Engineer: The target is YajD, a putative HNH nuclease from Rhodobacterales. The sequence, which may be one domain of the protein, is: MAKLCGAPGCEEVARDGFPRCPDHQAEQDARRAAQKAAAQRTPQAAAARALYADPRWMRAARGFLARHPLCVDCLELGVVEPATDVDHVTPHKGDGALFWDRGNWQPLCHRCHSRKTAREVWHGG
The starting binder, a 64-residue minibinder and the first working design, is: SDERLEPAAPQLEAAIRRARRKLKHDKHMGDDARRQLRKRLKRLERFLERLRRRLKDRRRDRRQ

Co-folded model of the target and the binder:
């Protein structure tokens, strides 16, 4: 039995495997993309970009991953996966103190890091 | 390759300790969740055993 679109007042059939019809799914995707673009233009985002641009960051991150070579999120699931990214446990939001706090770093594989970053954009942290 | 994994042993050990503590102390964990955690623990233990064996073999080879 086909599911109806979840958008308020819409009586169209939801796209297979999605909560909304094709038109409202496209609208939701466009809204999310616009929200992401707007967030990237803030002073907070500019401060974050400057922190990552610091030449010391790549060197420090590389050293950290050499000492912590496994993705901790994968380990919690019983999966042994190499870490490739240094993630900030508490999002730094451009704050240099949180950015450089080694107690606030964790090793993640790229997939887990991307997933965590996506959650933080939609849920505030 | 195996040398780069030497720091992996403490990470595995820590994850194994966390899983063991959870199995011992979490009285409210459902049966399914407990079974899955035991499976995860066994996978980590097997990997750690294999890793320790490889690291031991490497040390022996260097002492030729």
């Amino acid at each position: 039995m086909a599911k109806l679109c979840g958008a308020p007042g819409c009586e169209e059939v939801a796209r297979d495997g999605f909560p909304r019809c094709p038109d409202h799914q496209a609208e939701q995707d466009a809204r999310r993309a616009a929200q992401k673009a707007a967030a990237q233009r803030t002073p907070q985002a500019a401060a974050a970009r400057a922190l990552y641009a610091d030449p010391r960051w790549m060197r420090a991150a590389r050293g950290f991953l050499a000492r912590h070579p496994l993705c901790v999120d994968c380990l919690e699931l019983g999966v042994v996966e190499p870490a490739t990214d240094v993630d900030h446990v508490t999002p730094h939001k451009g704050d240099g103190a949180l950015f450089w706090d080694r107690g606030n770093w964790q090793p993640l594989c790229h997939r887990c890091h991307s997933r965590k970053t996506a959650r933080e954009v939609w849920h505030g942290g | 390759s195996d040398e780069r994994l030497e720091p992996a042993a403490p990470q595995l050990e820590a994850a194994i300790r966390r899983a063991r503590r959870k199995l011992k102390h979490d009285k409210h964990m459902g049966d399914d969740a407990r079974r899955q955690l035991r499976k995860r623990l066994k996978r980590l233990e097997r990997f750690l055993e294999r890793l320790r064996r490889r690291l031991k073999d490497r040390r022996r080879d260097r002492r030729q």
Structures and changes in binding are both computed here; nothing has been measured in a lab.

The first candidate carries two changes, Ala8Gln and Arg40Asn. In the working design, the binder's Ala8 packs against the target's Leu70, and its Arg40 lies on the target's Leu77 and Gly78. Should I prioritize this pair when choosing which binders to make?

Analyst: No, deprioritize it; predicted binding falls sharply, and the working design stays as it is. The model no longer places this binder with confidence, so the new contacts can't be read. Both new side chains are polar and uncharged, which may suit these spots poorly, but the pair can't be separated.

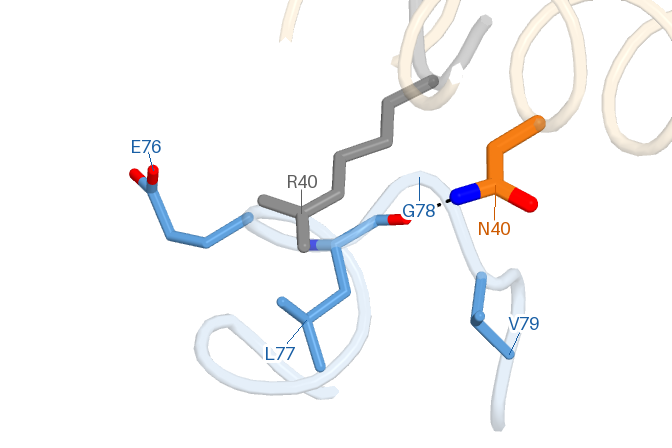
Close-up of Arg40Asn, with the old side chain in gray, the new one in orange, and the target's Glu76, Leu77, Gly78 and Val79 in blue. In every panel, a dashed line is a polar contact in that particular model; the description keeps to bonds found in a majority of the models.

Engineer: Next is a single change, Gln11Trp. Gln11 packs on the target's His68 and Leu70, and its side chain hydrogen-bonds to the backbone of Leu70. Could you check whether Trp gives the target a stronger partner than the working design?

Analyst: No, a much weaker one by prediction, so Gln11 stays. No reliable placement comes out for Trp11. A likely reason is size: Trp is far bulkier than Gln and can't be assumed to fit the same space.

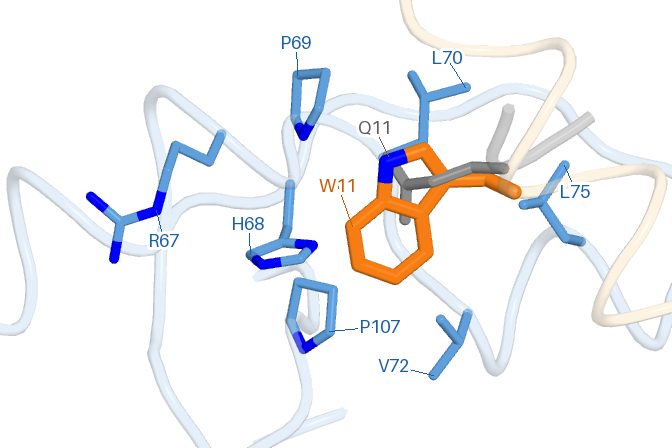
Close-up of Gln11Trp, with the target's Arg67, His68, Pro69, Leu70, Val72, Leu75 and Pro107.

Engineer: Now Ala8Trp with Arg18Trp. Ala8 touches the target's Leu70, while Arg18 forms a salt bridge with the target's Glu76. Tighter or looser binding after both?

Analyst: Much looser, as predicted, and neither change is kept. The modelled interface is too uncertain to show where the two Trp side chains go. Arg18Trp removes a positive charge that was paired with an acid, and Ala8Trp adds a lot of bulk; either could contribute.

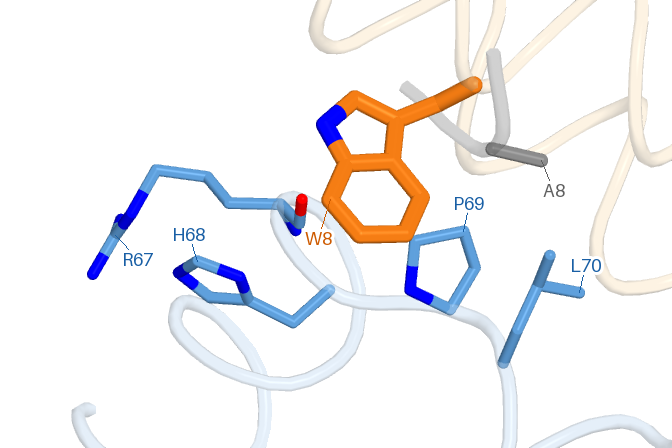
Close-up of Ala8Trp, with the target's Arg67, His68, Pro69 and Leu70.

Engineer: The next candidate joins Gln11Lys to Arg40Val. Gln11 still contacts His68 and Leu70 on the target and hydrogen-bonds to the Leu70 backbone; Arg40 still covers Leu77 and Gly78. How should this variant be ranked against the working design?

Analyst: Far below it in predicted binding, so the working design is unchanged. Again there is no trustworthy pose to read contacts from. Lys11 would put a charge beside the nonpolar Leu70, and Val40 gives up a long, charged side chain, but the blame can't be divided.

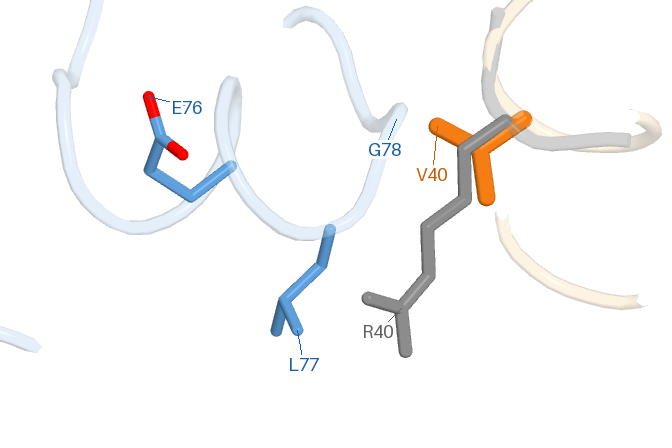
Close-up of Arg40Val, the variant laid onto the earlier design's pose, with the target's Glu76, Leu77 and Gly78.

Engineer: Then Arg40Glu by itself. Arg40 packs on the target's Leu77 and Gly78. Should I prioritize it?

Analyst: No, deprioritize it; a large drop in binding is predicted, and Arg40 stays. Glu40 is modelled against the same two target residues, so the contacts alone don't explain the loss. The reversed charge may, since the target's acidic Glu76 is next to Leu77 in the chain.

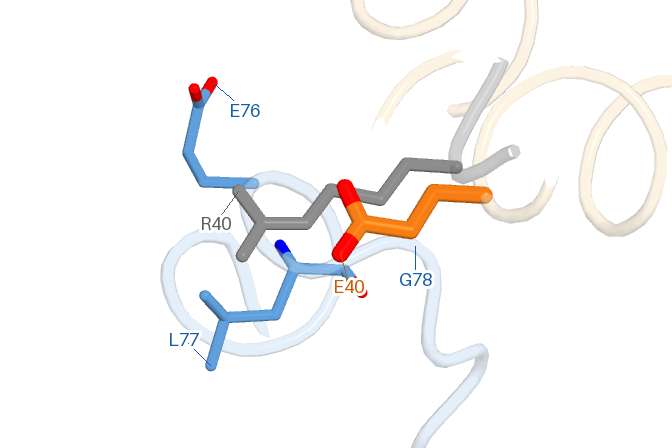
Close-up of Arg40Glu, with the target's Glu76, Leu77 and Gly78.

Engineer: On the second helix, Phe47Ile. Phe47 packs on the target's Val80. Does Ile make a stronger partner than the working design?

Analyst: No, a weaker one is predicted, and Phe47 is kept. Ile47 still reaches Val80, but the binder's Arg43 loses its side-chain hydrogen bond to the backbone of the target's Leu77. Ile is also smaller than Phe and not aromatic, which may make for a poorer cover over Val80.

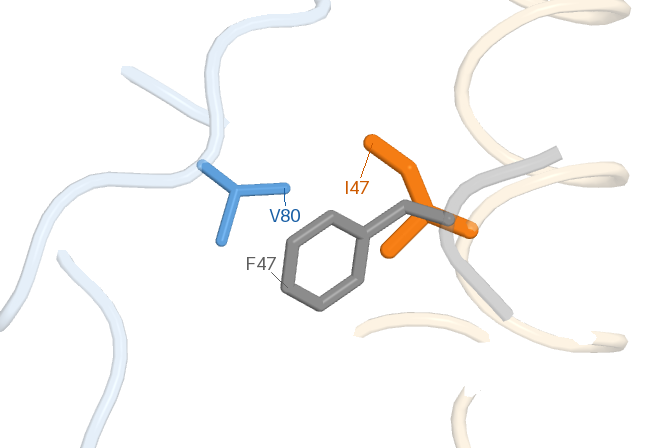
Close-up of Phe47Ile, with the target's Val80.

Engineer: Two changes on the first helix: Leu12Lys and Ala15Asn. Leu12 rests on the target's Leu70 and Ala15 on its Leu75. Tighter or looser?

Analyst: Much looser in the predictions, so both original residues remain. The binder's position becomes too unsure to assign contacts. Both changes put polar groups where nonpolar side chains had met target leucines, a plausible cause, though the two aren't tested apart.

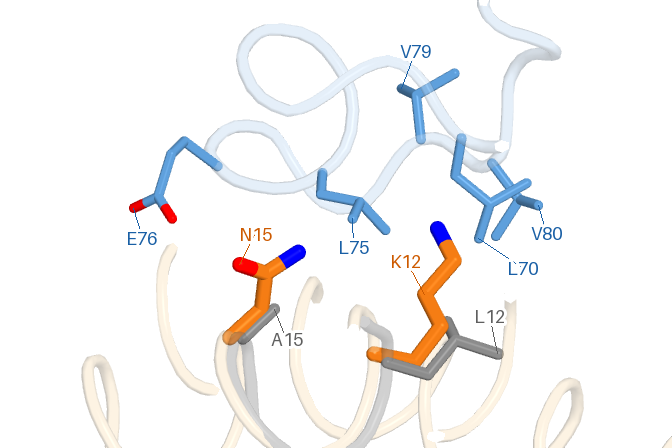
Close-up of Leu12Lys and Ala15Asn, the variant laid onto the earlier design's pose, with the target's Leu70, Leu75, Glu76, Val79 and Val80.

Engineer: Ala19Lys is next. Ala19 has no steady contact with the target. Where does the variant rank against the working design?

Analyst: Above it, with better predicted binding, so Ala19Lys is carried forward. Lys19 packs on the target's Glu76, forms a salt bridge with it, and hydrogen-bonds through its side chain to that residue's backbone. Opposite charges meeting is the likely benefit. Nearby, Gln11 gains contact with the target's Leu75, while Leu12 loses its firm hold on Leu70.

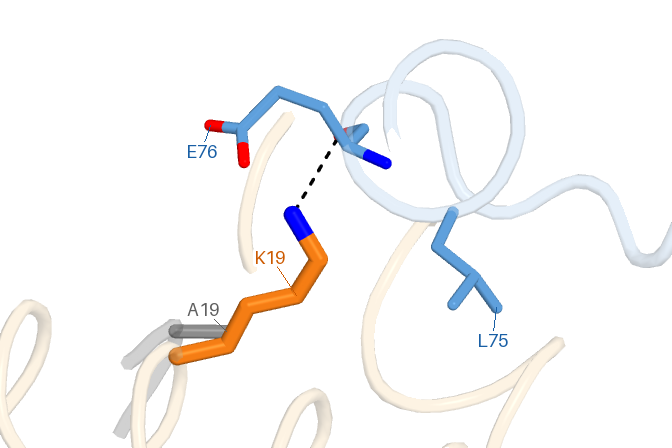
Close-up of Ala19Lys, with the target's Leu75 and Glu76.

Engineer: With Lys19 in place, consider Arg43Tyr. Arg43's side chain hydrogen-bonds to the backbone of the target's Leu77 and Gly78. Should Tyr be prioritized?

Analyst: No, deprioritize it; predicted binding falls, and Arg43 stays. Tyr43 only grazes the target's Gly78 and Val80. Elsewhere, Leu12 regains Leu70 and Arg40 picks up a hydrogen bond to the Leu77 backbone, while Gln11 loses Leu75. Losing Arg43's bonds or adding an aromatic ring could each be the cause.

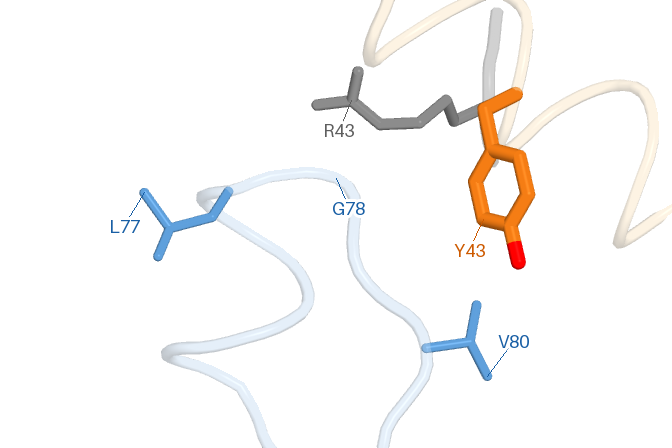
Close-up of Arg43Tyr, with the target's Leu77, Gly78 and Val80.

Engineer: Back to position 47 with Phe47Trp. Phe47 still packs on the target's Val80. Is Trp a stronger partner?

Analyst: No, an equivalent one, by prediction, so Phe47 stays. Trp47 packs on Val80 as well. One large aromatic side chain seems able to stand in for another against this nonpolar residue.

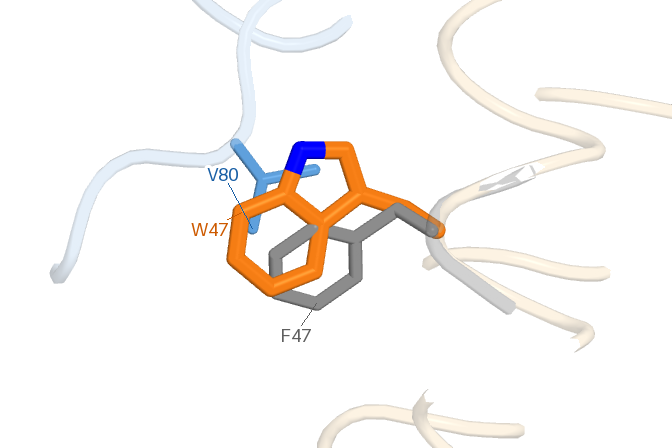
Close-up of Phe47Trp, with the target's Val80.

Engineer: Another change at position 43: Arg43Thr. The residue being replaced still hydrogen-bonds to the backbone of the target's Leu77 and Gly78. Tighter or looser?

Analyst: Neither, really; predicted binding is about level, and the working design keeps Arg43. Thr43 makes only slight contact with Gly78, and the neighbors shift just as they did with Tyr43. So losing Arg43's bonds doesn't by itself explain the Tyr result; Tyr's greater bulk is a possible reason.

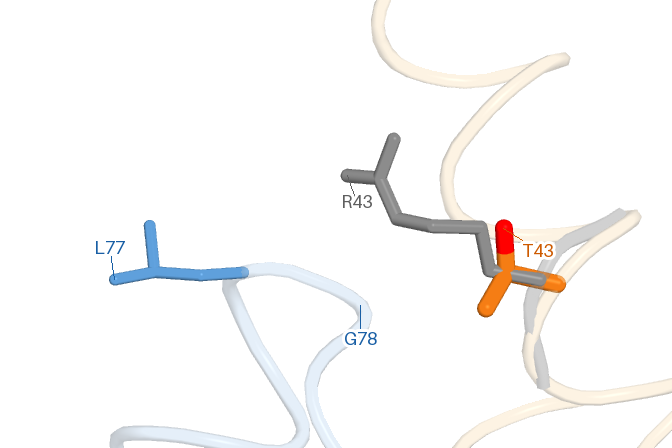
Close-up of Arg43Thr, with the target's Leu77 and Gly78.

Engineer: Now Gln11Asn plus Arg18Gln. Gln11 packs on the target's His68, Leu70 and Leu75 and hydrogen-bonds to the Leu70 backbone. Arg18 has no steady target contact in this working design. How does the pair rank?

Analyst: Far below the reference in predicted binding, so neither change is adopted. The pose is too doubtful to describe the new contacts. Asn is shorter than Gln and may not reach as well, but Arg18Gln also removes a charge, and the two effects are not separated.

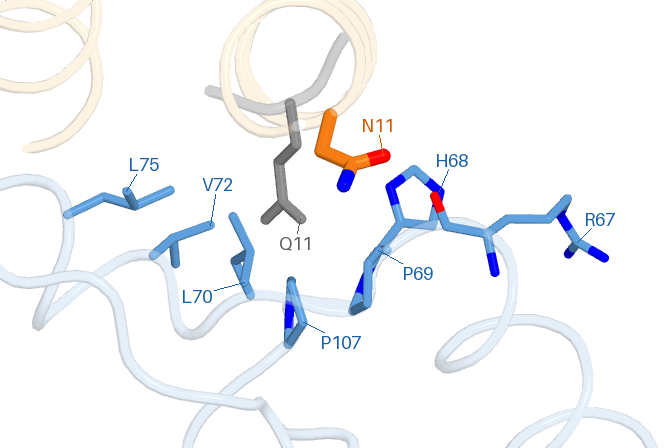
Close-up of Gln11Asn, with the target's Arg67, His68, Pro69, Leu70, Val72, Leu75 and Pro107.

Engineer: Leu12His and Arg43Leu come together. Leu12 now makes only light contact with the target's Leu70, Leu75 and Val80, and Arg43 bonds to the backbone of Leu77 and Gly78. Should I prioritize them?

Analyst: No, deprioritize them; binding is predicted to fall a long way, and the working design holds. No dependable arrangement emerges at either position. His12 is more polar than Leu among nonpolar target residues, which may hurt, but Arg43Leu could share the blame.

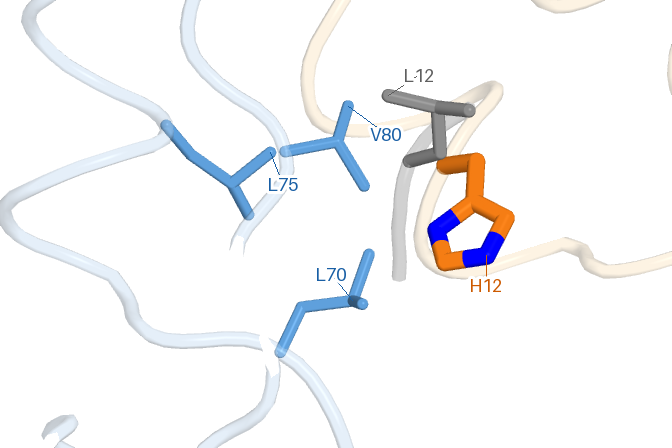
Close-up of Leu12His, the variant laid onto the earlier design's pose, with the target's Leu70, Leu75 and Val80.

Engineer: Near the start of the binder, Arg4Thr. Arg4 only brushes the target's Pro69. Would Thr make a stronger partner?

Analyst: No, an equivalent one is predicted, so Arg4 remains. Thr4 brushes Pro69 just as lightly, and Leu12 settles onto Leu70 again. With so little contact before or after, a level result is unsurprising.

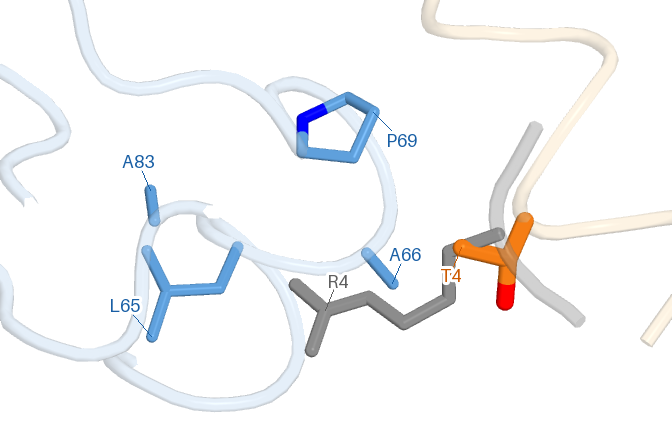
Close-up of Arg4Thr, with the target's Leu65, Ala66, Pro69 and Ala83.

Engineer: Next, Pro7Ala with Ala8Pro. Pro7 packs on the target's Pro69, and Ala8 on its Leu70. Tighter or looser?

Analyst: Neither; predicted binding is about the same, and the working design is not updated. Ala7 has only a faint touch on Pro69, Pro8 keeps Leu70, and the binder's Leu44 gains Leu75. That added contact may offset the weaker one at position 7.

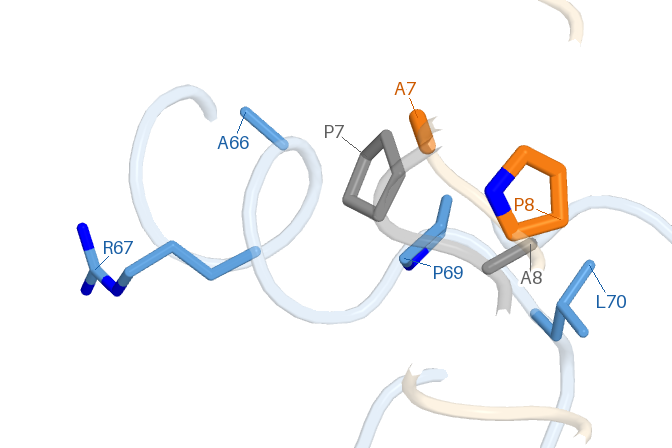
Close-up of Pro7Ala and Ala8Pro, with the target's Ala66, Arg67, Pro69 and Leu70.

Engineer: Then Pro7Asn with Gln11Met. Pro7 sits on the target's Pro69; Gln11 covers His68, Leu70 and Leu75 and hydrogen-bonds to the Leu70 backbone. How should the pair be ranked?

Analyst: Above the reference: predicted binding improves, and both changes are carried forward. Asn7 packs on the target's Arg67 and Pro69, and its side chain hydrogen-bonds to the Ala66 backbone. Met11 gives up the bond to Leu70 but adds Pro69 to the residues it covers. Arg4 and Leu12 also gain contact, with Pro69 and Leu70. A new polar bond and a more nonpolar surface may both help; the pair doesn't show which matters more.

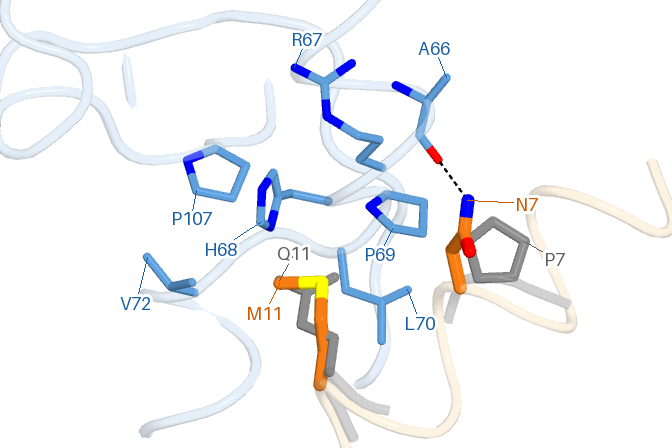
Close-up of Pro7Asn and Gln11Met, with the target's Ala66, Arg67, His68, Pro69, Leu70, Val72 and Pro107.

Engineer: On that updated design, Ala8Met. Ala8 packs on the target's Leu70. Should I prioritize Met?

Analyst: No particular reason to; predicted binding is about unchanged, and Ala8 stays. Met8 touches Pro69 as well as Leu70. The extra nonpolar contact brings no clear gain, perhaps because Met11 already covers both residues.

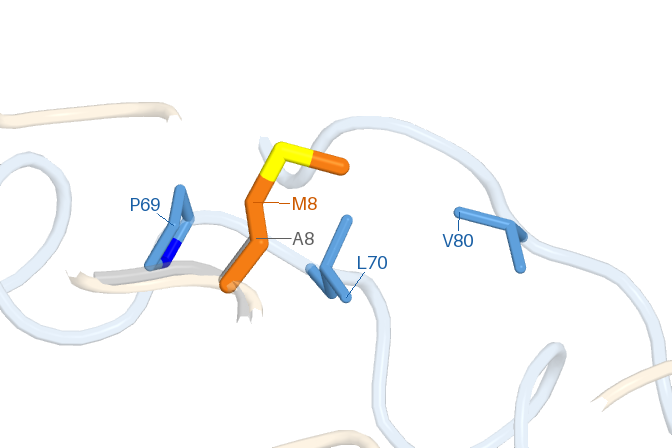
Close-up of Ala8Met, with the target's Pro69, Leu70 and Val80.

Engineer: Lys27Pro and Phe47Tyr form the next candidate. Lys27, in the loop between the helices, has no steady target contact; Phe47 packs on the target's Val80. Is this a stronger partner?

Analyst: No, a much weaker one by prediction, and the working design stands. Pro27 still has no steady contact, and Tyr47 still packs on Val80, so the contacts don't explain the drop. Proline restricts the backbone and may disturb the loop, but Tyr47 isn't cleared either.

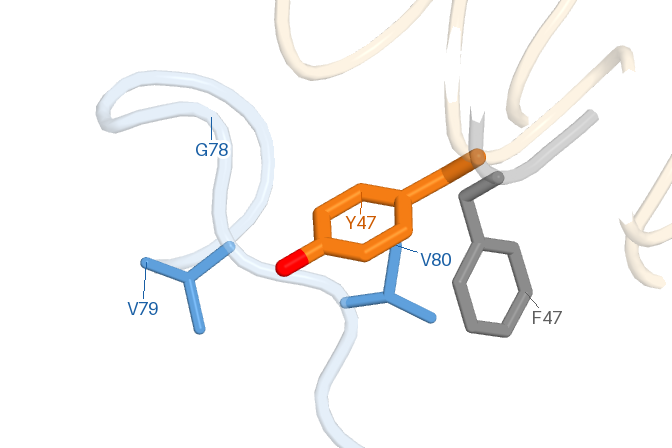
Close-up of Phe47Tyr, with the target's Gly78, Val79 and Val80.

Engineer: That is the last candidate. Which design comes out on top?

Analyst: The one carrying Ala19Lys, Pro7Asn and Gln11Met. It is predicted to bind better than the starting binder, with a confident modelled interface. Its sequence is: SDERLENAAPMLEAAIRRKRRKLKHDKHMGDDARRQLRKRLKRLERFLERLRRRLKDRRRDRRQ

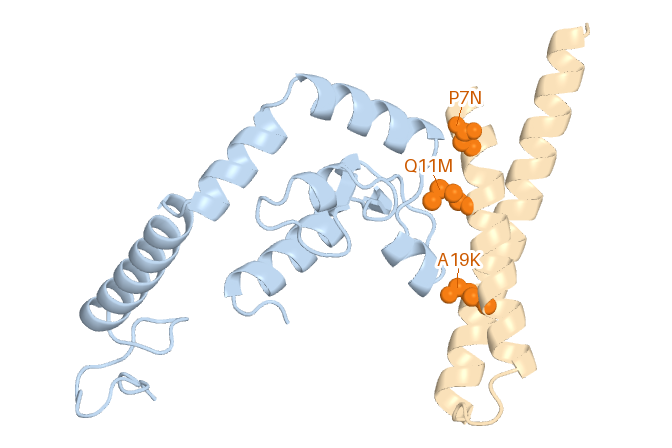
The whole final complex, with the target in pale blue, the binder in pale orange, and the side chains that differ from the start as orange spheres.

Engineer: What does this target want from a binder?

Analyst: The predictions favor a first helix that lays a mostly nonpolar face on the target's Pro69, Leu70 and Leu75. Position 11 carries much of it: Met appears in the improved pair, Trp alone is strongly disfavored, and Lys and Asn fail only in company. Leu12 and Ala15 look best left nonpolar, though their polar replacements were never tested singly. Position 8 is more forgiving: Met is neutral, as is Pro alongside Pro7Ala. At position 7, Asn is promising but shares its credit with Met11.

Toward the target's Glu76, positive charge is favored. Lys19 is the clearest gain, made by a single change. On the second helix, Arg40 should stay: Glu there is strongly disfavored even with the same contacts. Position 47 wants a large aromatic, Phe or Trp, over the target's Val80; Ile is weaker, and Tyr remains unresolved. Position 43 accepts Thr but not Tyr, so its hydrogen bonds look dispensable. Avoid a negative charge at 40 and Trp at 11, and be wary of proline in the loop.